# Fitting a nanobody to an acidic patch on phytoene dehydrogenase

How does a binder grip a surface crowded with carboxylates? This site on a Eubacteriales phytoene dehydrogenase, possibly a single domain of the protein, spreads acidic side chains over helix, loop and strand, mixed with arginines and nonpolar groups. A partner has to replace the water around those charges while fitting the surface between them.

Target sequence: MTTDNGPCVIVTFHTTAEAMATEKICRKNEIEGRLISVPRNLSADCGIAWKGPKKTRKRLEEALETNRIEFDGVYEMVF

Starting nanobody: QVQLVESGGGLVQAGGSLRLSCAASGRTDDTRGVGWFRQAPGKEREFVAAINLLRDTTYYADSVKGRFTISRDNAKNTVYLQMNSLKPEDTAVYYCAAKYSSLNLDIPRRYKYWGQGTQVTVSS

Numbering runs sequentially along each chain rather than following an antibody scheme, and CDR1 to CDR3 are the nanobody's binding loops. The structures and binding effects described here may be plausible, but all are computed and none is measured. Each trial changes the best design so far and is compared with it.

## Trial 1

What happens with R27->N and D30->P in CDR1, plus R110->I in CDR3?

Prediction: The modelled interaction gets stronger, and all three changes are kept. Binder position 27 gives up a faint touch on target V74, Y75 and E76, while P30 loses the aspartate's salt bridge to target R57. I110 trades a salt bridge with target E70 for packing against it, and still rests on H14. Those bridges appear dispensable, though no single change can take the credit.

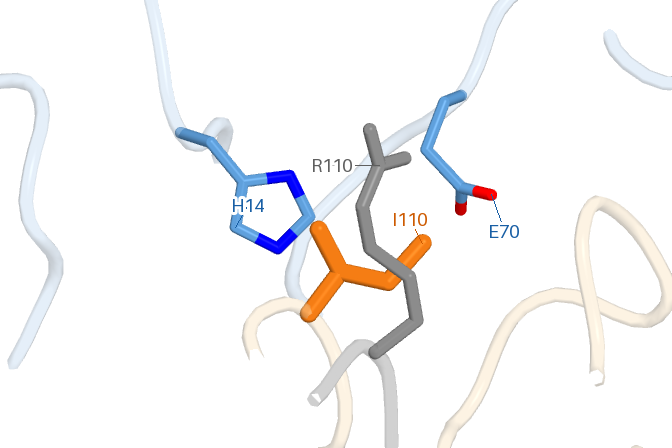
R110->I beside target H14 and E70, with the old side chain gray, the new one orange and target residues blue. Each close-up shows one of several predicted models, with close polar atoms joined by dashes; a bond that most other predictions lack is treated as absent in the text.

## Trial 2

How does CDR3 respond to Y100->H with K112->S?

Prediction: The pair is predicted to be advantageous and carries forward. Binder H100 packs against target G73 and Y75, as tyrosine did, and adds a hydrogen bond to the V74 backbone, a plausible source of the gain. S112 replaces a salt bridge to target D72 with a hydrogen bond. Elsewhere, binder N52 gains a hydrogen bond to target E65, and binder D29 comes near the like-charged target E76.

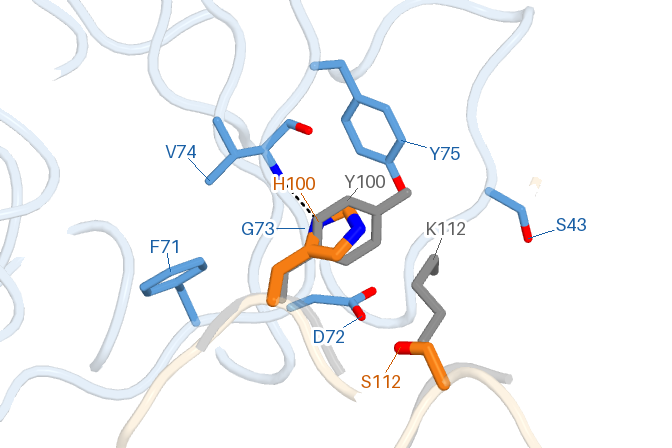
Y100->H and K112->S with target S43 and F71 through Y75.

## Trial 3

What follows from R55->H in CDR2 and L103->W in CDR3?

Prediction: The modelled interaction gets much weaker, and the binder can no longer be placed reliably. Binder R55 had formed a salt bridge with target E65, and L103 had nestled against target E65, R68, I69 and E70. Histidine is shorter than arginine and mostly neutral, while tryptophan may overfill the leucine's space. Either could be responsible.

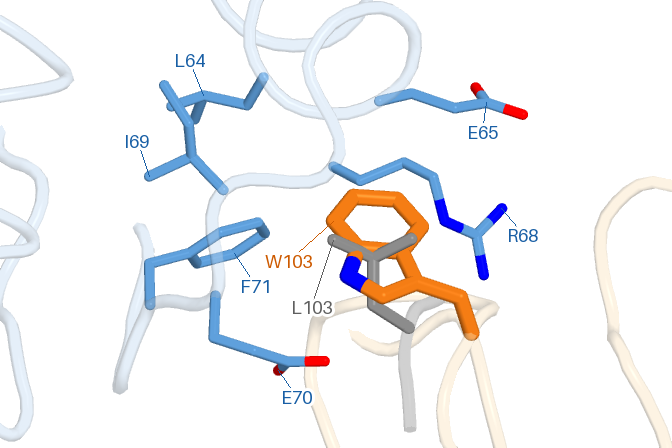
L103->W with target L64, E65 and R68 through F71.

## Trial 4

How does R55->K in CDR2 fare alongside S112->P in CDR3?

Prediction: This combination is predicted to be severely damaging. Binder K55 only grazes target E65, and P112 cannot supply serine's hydrogen bond to target D72. The binder's hydrogen bonds from N52 to E65 and H100 to V74 also disappear, although H100 gains packing on target F71. Proline's constrained backbone may disturb the loop, but the changes are not separated here.

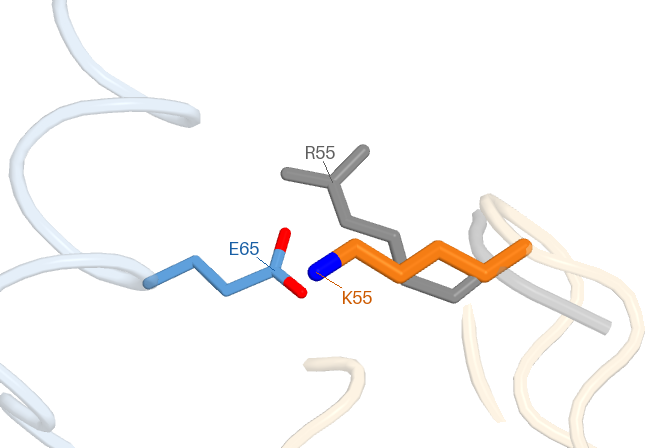
R55->K beside target E65.

## Trial 5

What about N52->Q in CDR2, with S101->R and S102->F in CDR3?

Prediction: A far weaker interaction is expected, with no trustworthy binding arrangement. Binder N52 and S102 had hydrogen-bonded to target E65, while S101 bonded to E70 and lay against F71. All three replacements are larger, so crowding may outweigh any attraction between arginine and the nearby acids.

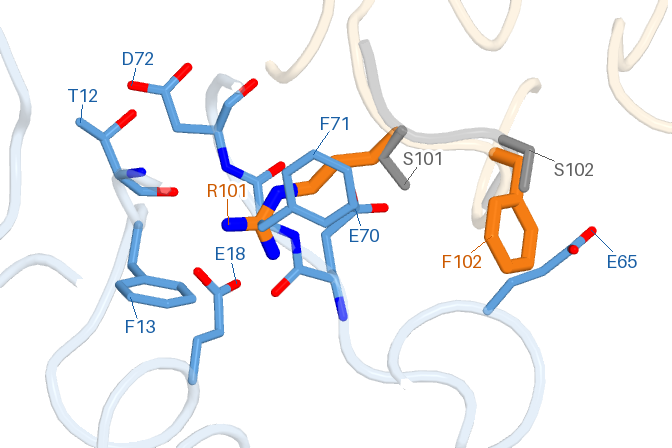
S101->R and S102->F, laid onto the earlier design's pose, with target T12, F13, E18, E65, E70, F71 and D72.

## Trial 6

What does L53->W do in CDR2?

Prediction: The modelled interaction gets weaker, so leucine stays. Neither side chain makes lasting contact with the target, leaving the loss unexplained by the interface. The larger ring might alter how the loop sits.

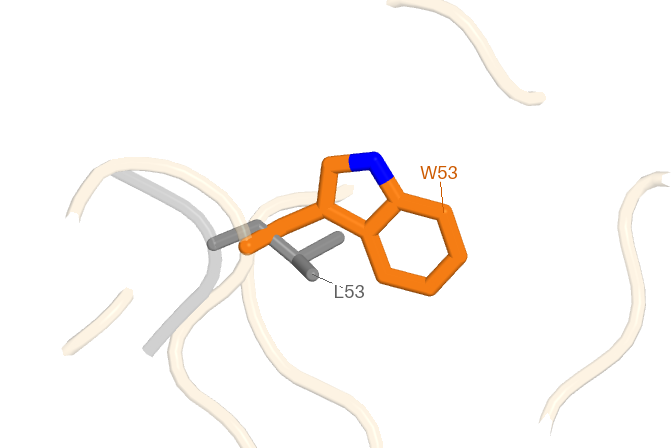
L53->W, with no target residue close enough to draw.

## Trial 7

Where do H100->Y and S102->D, both in CDR3, take the design?

Prediction: They are predicted to be very damaging, and the complex has no dependable geometry. Tyrosine replaces the binder histidine that bonded to the target V74 backbone. Aspartate puts a negative charge where S102 bonded to target E65. Since the starting design accommodates Y100, repulsion at 102 is the likelier culprit, though it is not tested alone.

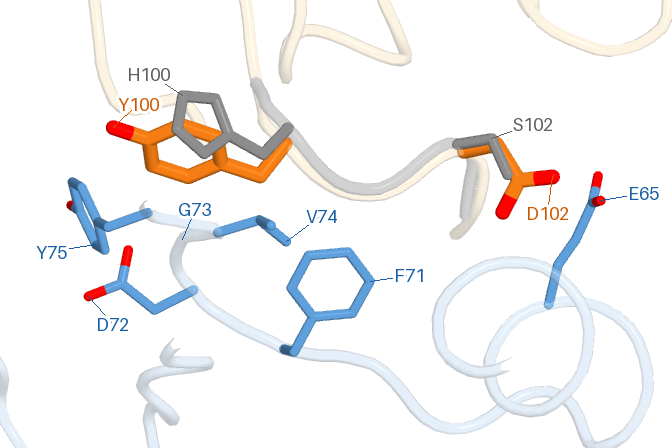
H100->Y and S102->D, laid onto the earlier design's pose, with target E65 and F71 through Y75.

## Trial 8

What comes of N52->R in CDR2 together with S101->E in CDR3?

Prediction: The modelled interaction weakens sharply, and the binder's position becomes uncertain. Binder N52 and S101 had hydrogen-bonded to target E65 and E70, respectively. Glutamate could repel E70, and arginine may be too long. Opposite charges at 101 have now both appeared in poor combinations, hinting that size matters there.

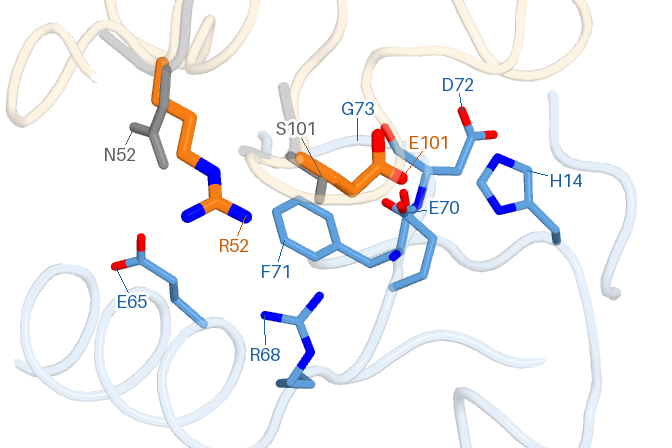
N52->R and S101->E, laid onto the earlier design's pose, with target H14, E65, R68 and E70 through G73.

## Trial 9

How do R55->L in CDR2 and I110->R in CDR3 compare with the best design so far?

Prediction: The modelled interaction is much weaker. Binder L55 cannot form arginine's salt bridge and scarcely reaches target E65. R110 keeps the packing on target H14 and E70 and adds bridges to E18 and E70. However, binder N52 and S101 lose their hydrogen bonds to E65 and E70. The new bridges and some extra CDR3 packing apparently fail to compensate.

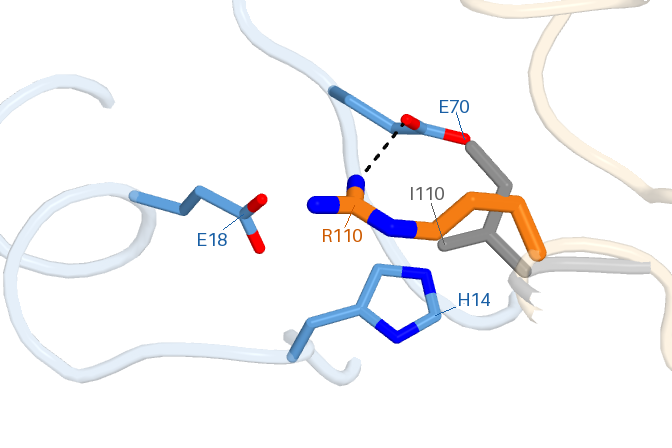
I110->R with target H14, E18 and E70.

## Trial 10

What is the effect of P108->E and S112->K in CDR3?

Prediction: The modelled interaction gets stronger, and both changes join the best design so far. Where serine offered a hydrogen bond to target D72, binder K112 restores the salt bridge and also hydrogen-bonds to target Y75. Position 108 has no persistent target contact before or after. Lysine offers the visible explanation, but replacing proline could also affect the loop.

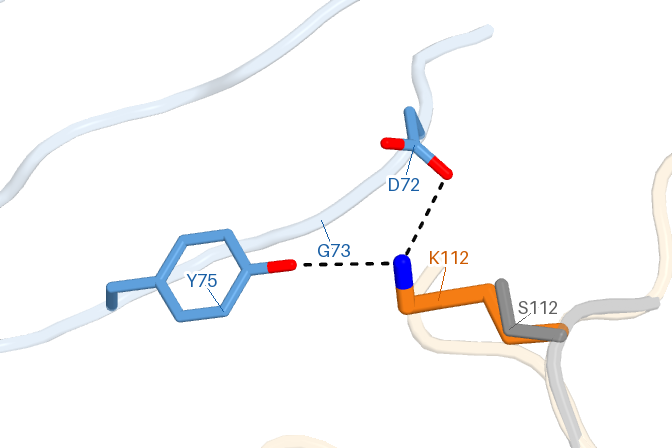
S112->K with target D72, G73 and Y75.

## Trial 11

What happens when R32->Y, L54->F and S102->T change all three loops at once?

Prediction: The set is predicted to be highly damaging. Binder Y32 removes a like-charge encounter with target R57, but turns the salt bridge to E61 into a hydrogen bond. F54 extends leucine's packing from target E65 to E62, and T102 keeps serine's bond to E65 while adding packing. Binder H100 gains contact with target F71 but loses its V74 bond. Broader contact may not repay the lost polar interactions.

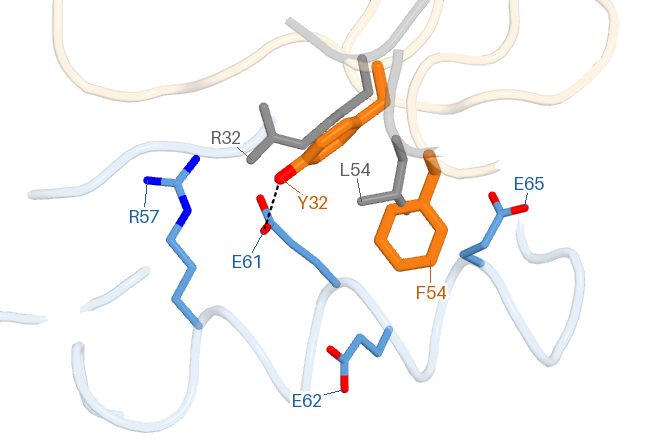
L54->F and R32->Y with target R57, E61, E62 and E65.

## Trial 12

How does T31->I in CDR1 fare?

Prediction: It is predicted to be advantageous and is retained. Neither threonine nor isoleucine holds a contact with the target, so contacts do not explain the gain. Better packing within the binder is one possibility.

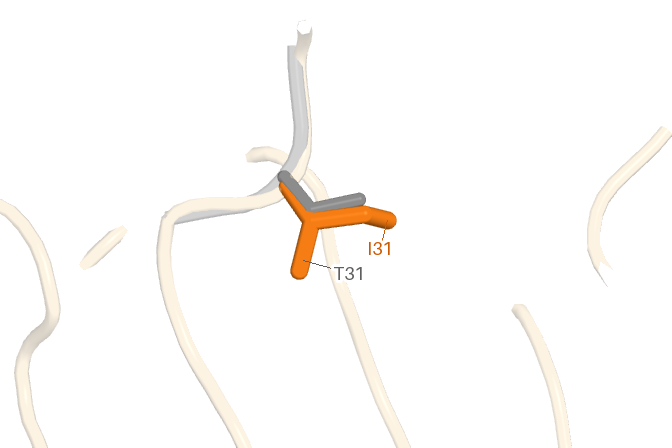
T31->I, with no target residue near enough to show.

## Trial 13

What does V34->M in CDR1 do?

Prediction: The change is predicted to be tolerated, without a clear gain, so valine remains. Neither side chain steadily engages the target. Binder L54 and R55 stop packing against target E65, at little apparent cost.

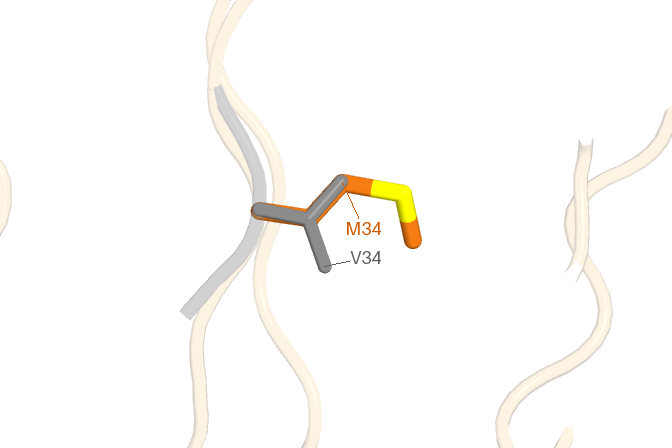
V34->M, with no target residue within drawing range.

## Trial 14

What about R55->K in CDR2 on its own?

Prediction: The modelled interaction is about the same, and arginine stays. Binder K55 loses the packing on target E65 but preserves the salt bridge, suggesting that charge matters more than the exact side chain. This casts suspicion on the proline in trial 4, although that trial starts from an earlier design.

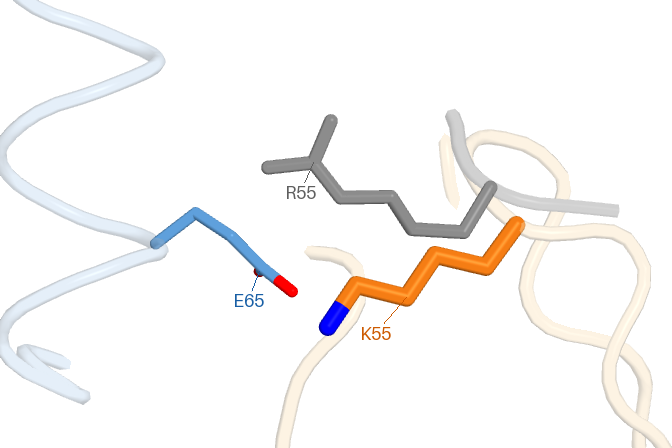
R55->K next to target E65.

## Trial 15

How does CDR3 respond to K99->S with L103->M?

Prediction: The modelled interaction gets far weaker, with no convincing placement of the binder. Serine removes the charge with which binder K99 paired with target E70. Flexible methionine replaces the branched leucine that fitted against target E65, R68, I69 and E70. Lost charge, altered fit or both could explain the result.

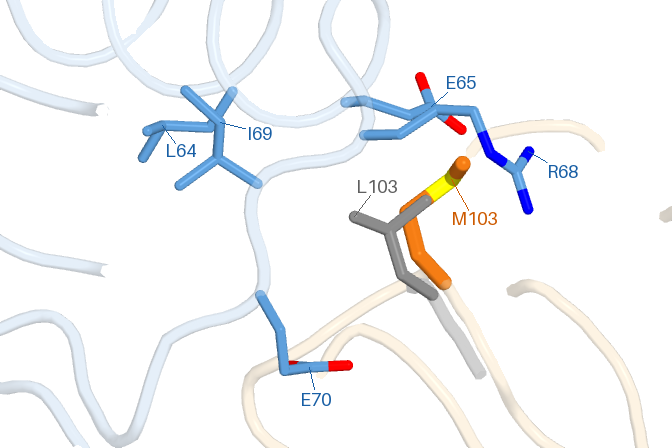
L103->M, laid onto the earlier design's pose, with target L64, E65 and R68 through E70.

## Trial 16

What follows when R55->K in CDR2 is combined with H100->F in CDR3?

Prediction: The pair is predicted to be strongly damaging. Binder K55 still bridges to target E65 and is tolerated alone, which points to F100. Phenylalanine packs along target D72 through Y75 but lacks histidine's ring nitrogens, and the V74 backbone bond vanishes. Binder D29 also loses a salt bridge to target R57, and K112 its bond to Y75.

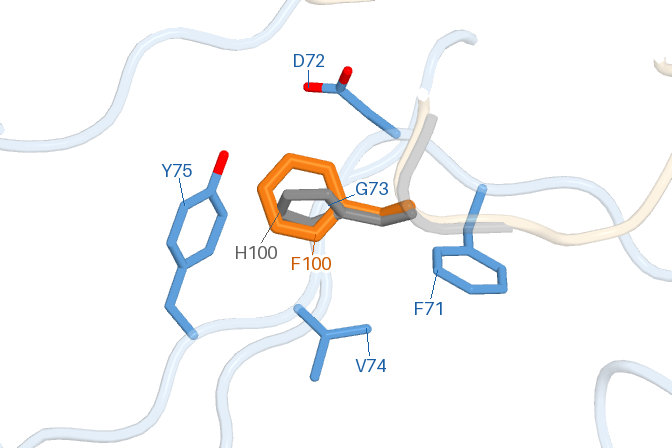
H100->F with target F71 through Y75.

## Trial 17

What comes of P30->S in CDR1 and I110->R in CDR3?

Prediction: A much weaker modelled interaction results, so neither is kept. Binder S30, like proline, just brushes target R57 and V74. R110 again bridges to target E18 and E70, and H100 gains packing on D72, but binder D29 loses its bridge to R57. Proline may help hold CDR1 in place, or isoleucine may suit 110 better; the trial cannot distinguish these.

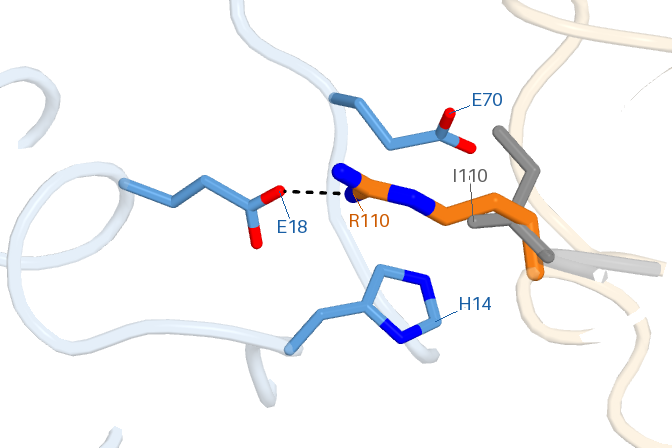
I110->R beside target H14, E18 and E70.

## What this target wants

The best design overall comes from trial 12, and its modelled interaction is far stronger than the starting one. It carries R27->N, D30->P, T31->I, Y100->H, P108->E and R110->I, with lysine back at 112.

Final nanobody: QVQLVESGGGLVQAGGSLRLSCAASGNTDPIRGVGWFRQAPGKEREFVAAINLLRDTTYYADSVKGRFTISRDNAKNTVYLQMNSLKPEDTAVYYCAAKHSSLNLDIERIYKYWGQGTQVTVSS

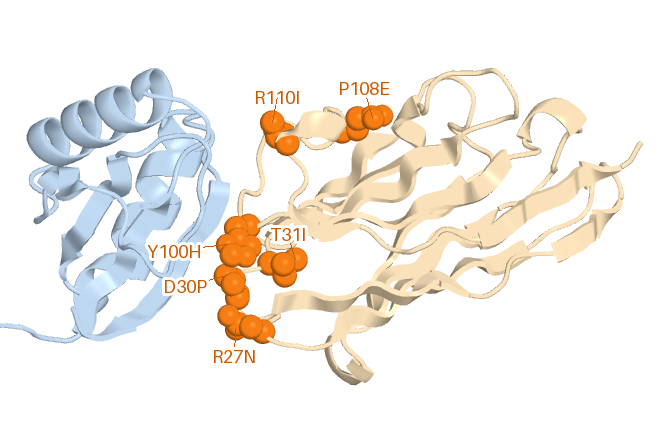
The final complex, with the target pale blue, the binder pale orange and side chains that differ from the start as orange spheres.

The predictions favor well-placed positive charges: binder R32 facing target E61, arginine or lysine at 55 facing E65, K99 facing E70, and K112 reaching D72 and Y75. Binder D29 supplies the opposite charge for target R57.

Between these charges, they favor histidine at binder position 100, where it can both pack on the target strand and hydrogen-bond to the V74 backbone. Compact polar binder residues suit the nearby acids, with S101 and N104 bonding to target E70 and serine retained at 102. Moderately sized nonpolar binder residues complete the fit: L54 against target E65, L103 against E65 and R68 through E70, and I110 against H14 and E70. Away from the target, isoleucine is preferred to threonine at 31, and leucine to tryptophan at 53.

The predictions disfavor phenylalanine at binder position 100. With less certainty, because the changes come in groups, they also disfavor bulky or acidic residues at 101 and 102, larger ones at 52, replacing L103, proline at 112, and removing the positive charge at 32, 55 or 99. Even on this acidic surface, more salt bridges need not mean stronger predicted binding: both designs that return arginine to 110 gain bridges there and still fare much worse.